Engineer: An arginine on one of the target's helices stands out at this site, offering a binder both a positive charge and a long flank to rest against. The target is methylated-DNA--protein-cysteine methyltransferase, a DNA repair enzyme from Pseudomonadota: MHFHDTLETPLGQILLAATAQGLSSVVFTERVPDGRPNTITDRAKRQLRAYFDGDVRDFSVPLDVAGTAFQKQVWRALATIEYGRTCAYRDIAEQIGNPKAVRAVGLANGKNPVAIIVPCHRVIGADGSLTGYASGVDRKAWLLKHEQAQ

The starting design is a 92-residue minibinder: MSIEEFEQKLFEKYGLSEGNQAVVRAILEGEDVEEVKKLAKALLSQKEKDYLIKVLNESADEIKSYFYKQYGDDVAEDVMYVIGEVIELMKQ

Modelled complex:
């Protein structure tokens, strides 16, 4: 069973998608479909609204994401990056016990289905440069600045 | 641009064989360097190896630029390391 809702943010519209078990997608969108919410999308929407307001640093909504075992391993490691902090792709590769997998980590980070809540925006180049972000470098810069100002 | 779209553009630009496409995907999509080497040995004829060496050398800057822009310096350096290792294997 498939549920969804939208949220207006300073970065544009977000489409939230969930199953009965958990949040499956958070993506920026030009579309505003008619909502079909559940308790999961309601929780995610409230927590994301609070995040943008500066009132919440951590998320507690359950996730139900599709992906390979390796992708899920990377996404779980991303979730350990503290609010307001950043790390390099190679740090994530080391954390998951596979230091040779740097480019695979980069690819998995870019395929993150749950923006913000799984904080792929917190991974940057080892030289400190901002790099590509599925939702655009401007949004990545905004999210990092937002977290640092709080 | 997605990695899949980038790969498809390379495949079409250079007319890569199915074997060469498989090796390029393994390189770009993060397969361990030793597994990429085994794949190249198993799949590629000498003609395919010679052509892929030429293609990888010609596209190196484009690949590096794509990965640097999308993922940053450490990912781009890793891709270029693996490309170099695979070229050296194929020259043997």
């Amino acid at each position: 069973m498939h549920f969804h809702d939208t949220l207006e943010t300073p970065l544009g519209q977000i489409l939230l998608a969930a199953t009965a078990q958990g949040l499956s997608s958070v993506v920026f969108t030009e579309r505003v479909p008619d909502g079909r919410p559940n308790t999961i999308t309601d929780r995610a929407k409230r927590q994301l609204r609070a995040y943008f307001d500066g009132d919440v640093r951590d998320f507690s909504v359950p996730l139900d994401v599709a992906g390979t075992a390796f992708q899920k391993q990377v996404w779980r490691a991303l979730a350990t990056i503290e609010y307001g902090r950043t790390c390099a792709y190679r740090d994530i590769a080391e954390q998951i016990g596979n230091p040779k997998a740097v480019r695979a980590v980069g690819l998995a980070n870019g395929k993150n289905p749950v923006a913000i809540i799984v904080p792929c925006h917190r991974v940057i180049g080892a030289d400190g440069s901002l790099t590509g972000y599925a939702s655009g470098v401007d949004r990545k810069a905004w999210l990092l600045k937002h977290e640092q100002a709080q | 641009m997605s990695i899949e779209e980038f790969e498809q553009k390379l495949f079409e630009k250079y007319g890569l064989s199915e074997g060469n496409q498989a090796v390029v995907r393994a390189i770009l999509e993060g397969e361990d360097v030793e597994e990429v080497k085994k794949l190249a040995k198993a799949l590629l004829s000498q003609k395919e190896k010679d052509y892929l060496i030429k293609v990888l050398n010609e596209s190196a800057d484009e690949i590096k630029s794509y990965f640097y822009k999308q993922y940053g310096d450490d990912v781009a350096e890793d891709v270029m390391y693996v490309i170099g290792e695979v070229i050296e294997l194929m020259k043997q």

Analyst: That arginine is the target's Arg103. Every structure and outcome here is computed, and none is confirmed by experiment.

Engineer: Is I27L, in the binder's second helix, a neutral change as far as predicted binding goes?

Analyst: No, it's predicted to be beneficial. Isoleucine and leucine both hydrogen bond to the target's Arg103 through their backbone, so the contacts don't explain the gain. Leucine may simply sit more comfortably in a helix. This design becomes the current lead.

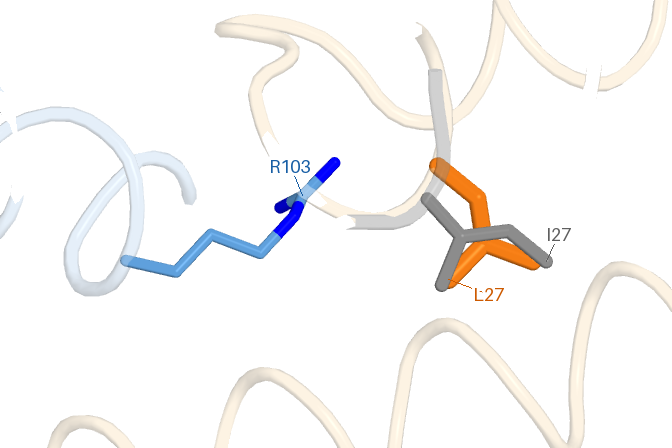
I27L beside the target's Arg103, with the old side chain in gray, the new one in orange and target residues in blue. Only one of the repeated predictions is pictured each time, with dashes for its possible hydrogen bonds; the text counts only contacts that most of the models share.

Engineer: Does G30E, in the following loop, leave the modelled affinity intact?

Analyst: No, modelled affinity actually increases. The backbone hydrogen bond to the target's Arg103 is there before and after. A negative charge near the arginine could help, though no salt bridge appears. Glu30 joins Leu27 in the current lead.

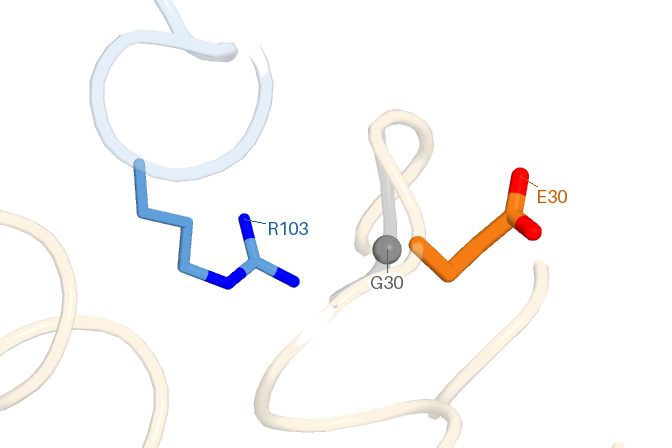
G30E with the target's Arg103.

Engineer: Do E4D, Y68M and G72S together make this a better binder?

Analyst: No, a worse one by prediction. In the first helix, the shorter Asp4 loses the salt bridge to the target's Lys111, which the binder's Glu29 picks up. In the fourth, Met68 cannot replace the tyrosine's hydrogen bond to the target's Asp127 and only grazes its Thr131. Loop residue 72 trades a backbone hydrogen bond to Thr131 for contact with the target's Tyr89, while the binder's Tyr71 loses its hold on that ring. No single mutation can be blamed, and all are dropped.

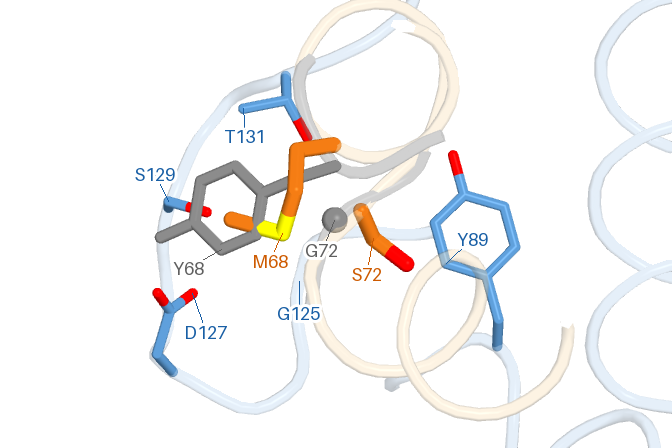
G72S and Y68M among the target's Tyr89, Gly125, Asp127, Ser129 and Thr131.

Engineer: Is Q70M, in the fourth helix, expected to increase affinity for the target?

Analyst: No; no real change is expected. Both residues form a backbone-to-backbone hydrogen bond with the target's Gly132, which doesn't need glutamine's amide. The current lead keeps Gln70.

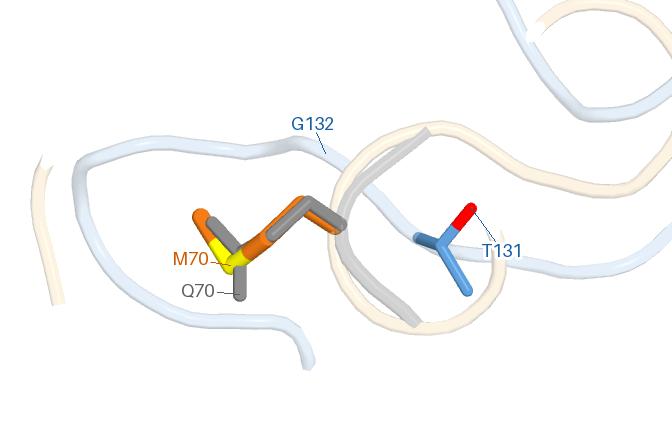
Q70M near the target's Thr131 and Gly132.

Engineer: Does I83V, in the fifth helix, weaken binding?

Analyst: No, predicted binding looks unaffected. Neither side chain has a lasting contact with the target. The binder's Gly72 loses its backbone hydrogen bond to the target's Thr131, at no evident cost. Ile83 stays.

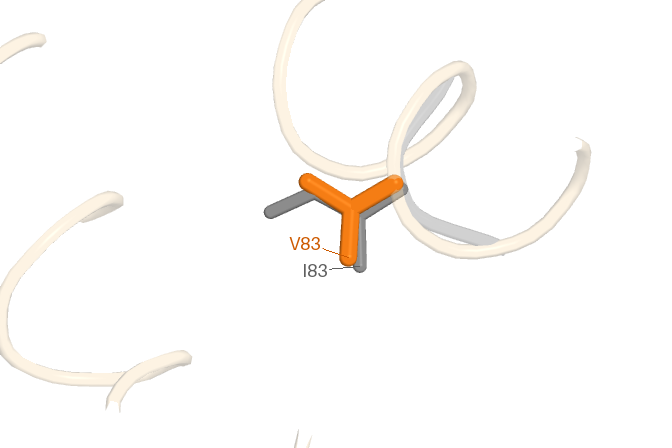
I83V, with no target residue close enough to draw.

Engineer: Is E77D, in the same helix, a neutral change?

Analyst: Yes, neutral in the prediction. The acid gets shorter and keeps its charge, and neither version engages the target consistently. The current lead is unchanged.

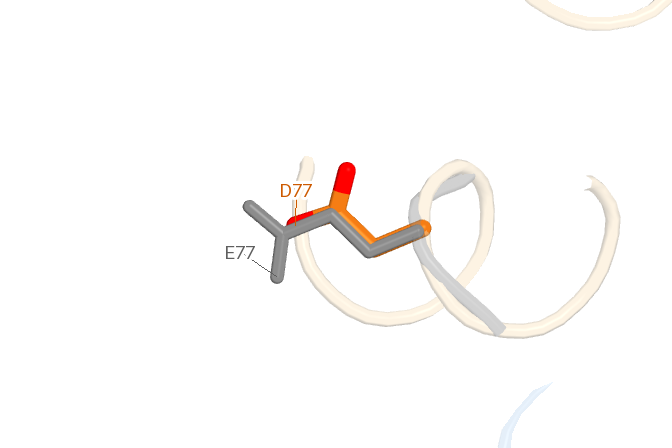
E77D, with no target residue within drawing range.

Engineer: Does D74F, also in the fifth helix, leave affinity intact?

Analyst: No, predicted affinity drops sharply, and the binder can no longer be placed reliably. Asp74 hydrogen bonds to the backbone of the target's Tyr89 and Arg90, and nestles against those two, Val102 and Ala126. A small carboxylate suits exposed backbone amides. Phenylalanine can't make those bonds and is probably too bulky for the space, so Asp74 remains.

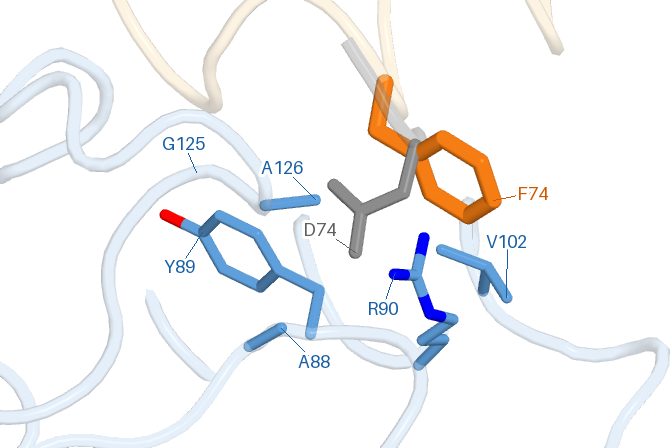
D74F among the target's Ala88, Tyr89, Arg90, Val102, Gly125 and Ala126.

Engineer: Do E4D, L27D and E31R make this a better binder?

Analyst: No, a far worse one by prediction, with no trustworthy pose from which to read new contacts. In the current lead, Glu4 pairs with the target's Lys111, the Leu27 backbone bonds to its Arg103, and loop residue Glu31 leans on its Phe70. Shortening the acid, charging a hydrophobic position or putting a positive charge near Arg103 could each hurt, but the effects can't be separated. None is kept.

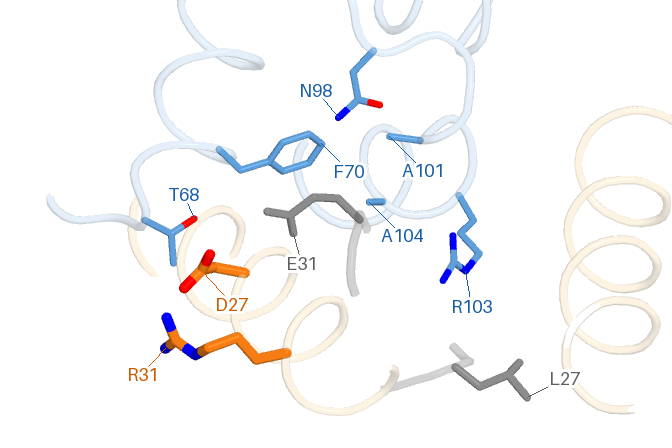
E31R and L27D, overlaid on the earlier design's pose, with the target's Thr68, Phe70, Asn98, Ala101, Arg103 and Ala104.

Engineer: Is the combination of L39K, Q70M and Y71W expected to increase affinity?

Analyst: Yes, an increase is expected. Position 39, in the third helix, has no steady contact either way, and Met70 keeps the bond to the target's Gly132. In the fourth helix, Trp71 covers the target's Tyr89, Gly106 and Leu107, as the tyrosine does. It gains a hydrogen bond to the Gly106 backbone, though the tyrosine's backbone bond to the target's Thr131 isn't seen here.

A glycine leaves room on a helix surface for a broad ring, and Q70M alone is neutral, so tryptophan is a plausible source of the gain. No design isolates it, however. All three mutations enter the current lead.

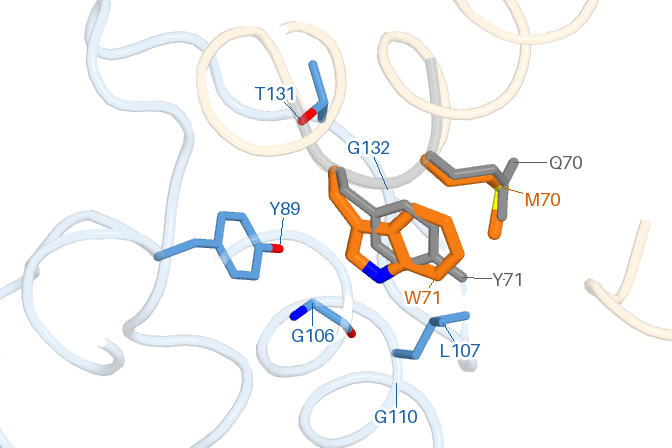
Y71W and Q70M with the target's Tyr89, Gly106, Leu107, Gly110, Thr131 and Gly132.

Engineer: Does V75I, in the fifth helix, weaken binding?

Analyst: Yes, it does, and the predicted loss is large. Both side chains sit against the target's Tyr89, Val102 and Arg103. Elsewhere, though, the binder's Tyr68 loses its hydrogen bond to the target's Asp127, and the binder's Asp73 loses its bond and contact with the target's Ala126. The extra methylene may overfill a tight space and lever the binder off that loop. Val75 stays.

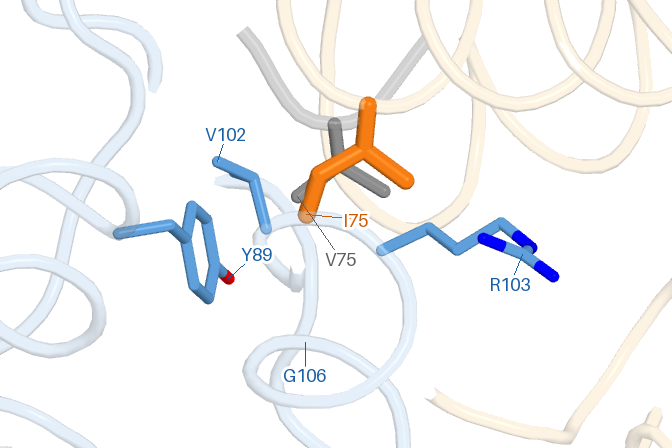
V75I among the target's Tyr89, Val102, Arg103 and Gly106.

Engineer: Is E30Y a neutral change for binding?

Analyst: No, it's predicted to be detrimental. The loop's backbone hydrogen bond to the target's Arg103 persists, so the contacts don't account for it. Glutamate outdoes both glycine and tyrosine here, which suggests that charge matters more than added bulk. The current lead keeps Glu30.

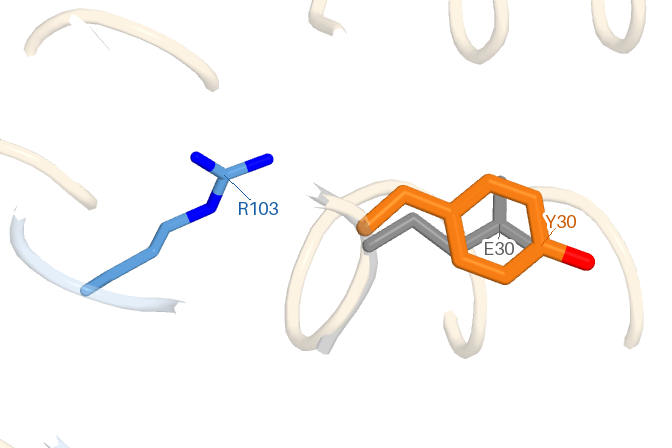
E30Y next to the target's Arg103.

Engineer: Does M70T leave affinity intact?

Analyst: No, computed affinity drops. Thr70 keeps the bond to the target's Gly132 and even shows a backbone hydrogen bond to its Thr131, so lost contacts aren't the explanation. Threonine branches close to the backbone and may suit this helix less well than glutamine or methionine. Met70 remains.

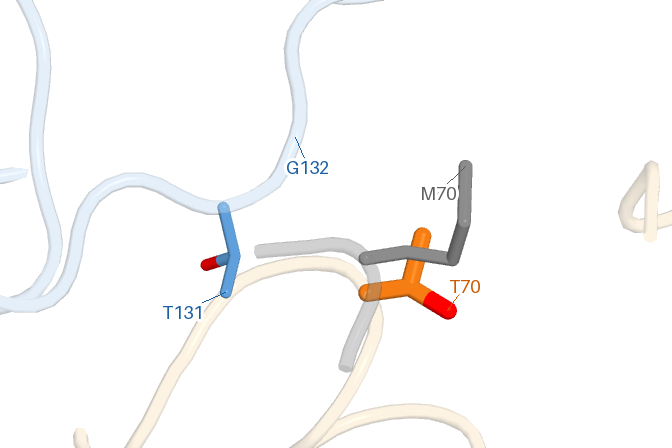
M70T beside the target's Thr131 and Gly132.

Engineer: Does D78N, in the fifth helix, make this a better binder?

Analyst: Yes, the prediction says it does. Asp78 hydrogen bonds to the backbone of the target's Val102 and Arg103, touches both, and forms a salt bridge with the arginine. Asn78 gives up the bridge and the close contact with Arg103, but keeps both backbone bonds and adds one to the target's Lys100 backbone. An amide can donate as well as accept hydrogen bonds, which may fit this stretch better than a carboxylate. Asn78 goes into the current lead.

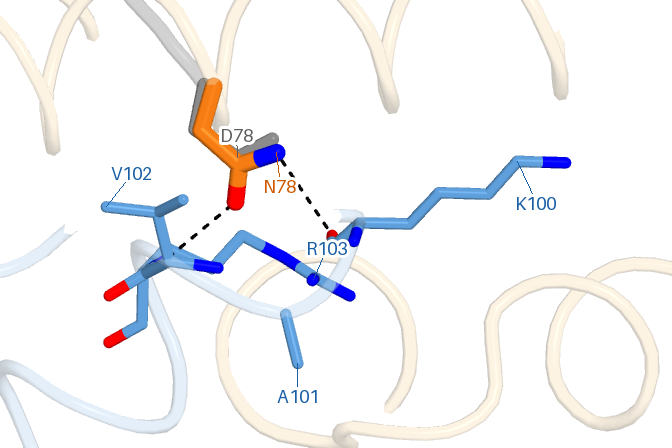
D78N with the target's Lys100, Ala101, Val102 and Arg103.

Engineer: Are E29S, E31L and V82I together expected to increase affinity?

Analyst: No; a large decrease is expected. Glu29, in the second helix, rests on the target's Leu107, whereas serine only brushes Leu107 and Arg103. Glu31 lies against the target's Phe70, whereas leucine just skims its Arg103 and Ala104. In the fifth helix, Ile82 meets Arg103 as the valine does.

The binder also loses its Ile3 contact with Leu107, its Glu4 salt bridge to the target's Lys111 and its Met70 backbone bond to the target's Thr131. That suggests a broader loosening, which can't be assigned to one mutation. All three are discarded.

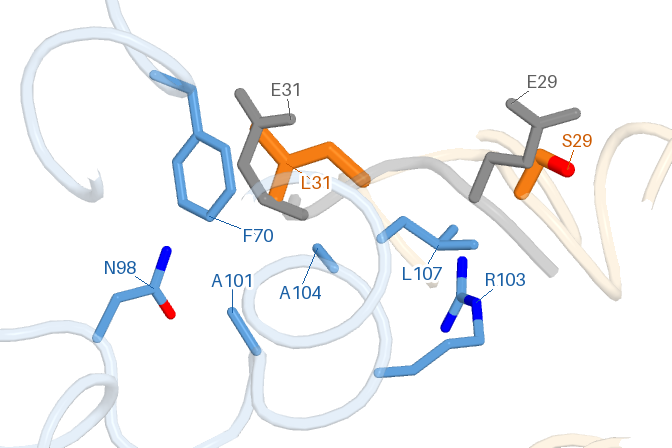
E31L and E29S among the target's Phe70, Asn98, Ala101, Arg103, Ala104 and Leu107.

Engineer: Does V82Q weaken binding?

Analyst: Yes, by a wide margin in the prediction. Val82 lies against the target's Arg103, while glutamine hydrogen bonds to it. The binder's Leu28 and Phe67 also gain contacts with Arg103, and its Glu31 bonds to the target's Thr68, but Met70 loses its backbone bond to the target's Thr131. The interface seems to rearrange, and the new contacts don't compensate. The arginine probably prefers a compact nonpolar neighbor here, so Val82 stays.

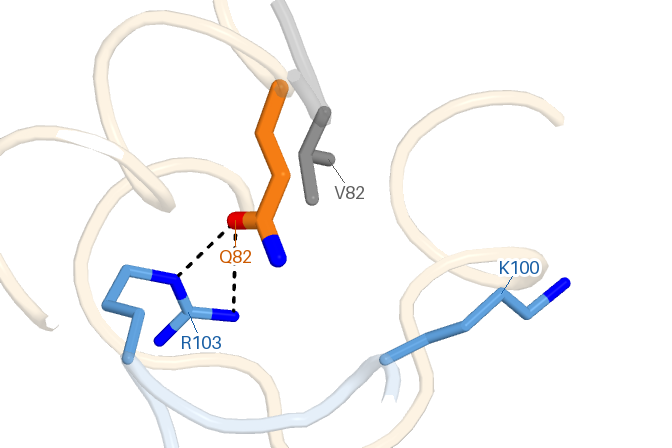
V82Q near the target's Lys100 and Arg103.

Engineer: Which design comes out best overall?

Analyst: The one carrying I27L, G30E, L39K, Q70M, Y71W and D78N. It has a confidently modelled interface and is predicted to bind far better than the start. Its sequence is: MSIEEFEQKLFEKYGLSEGNQAVVRALLEEEDVEEVKKKAKALLSQKEKDYLIKVLNESADEIKSYFYKMWGDDVAENVMYVIGEVIELMKQ

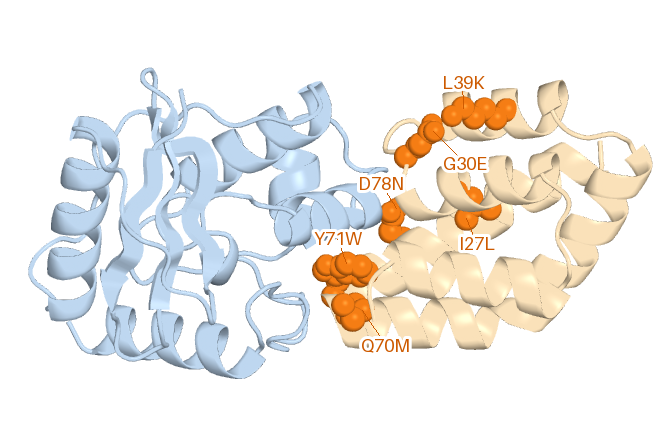
The whole final complex, with the target in pale blue, the binder in pale orange and side chains that differ from the start as orange spheres.

Engineer: What does this target want from a binder?

Analyst: The predictions favor surrounding the target's Arg103 with nonpolar side chains, the binder's Val75, Val79 and Val82, and with backbone hydrogen bonds from Leu27 and Glu30. They also favor small polar side chains that meet the target's backbone: aspartate at binder position 74, and asparagine at 78 even at the cost of a salt bridge.

A broad aromatic at binder position 71 fits over the target's Tyr89, Gly106 and Leu107, although tryptophan's own contribution remains an inference. At the edges, the favored design pairs its Glu4 with the target's Lys111, its Tyr68 with Asp127 and its Met70 backbone with Gly132.

On the binder, the predictions argue against phenylalanine at 74, even slightly more bulk at 75, glutamine at 82, threonine at 70, and glycine or tyrosine in place of Glu30. They favor a close fit, and an extra hydrogen bond does not always improve it.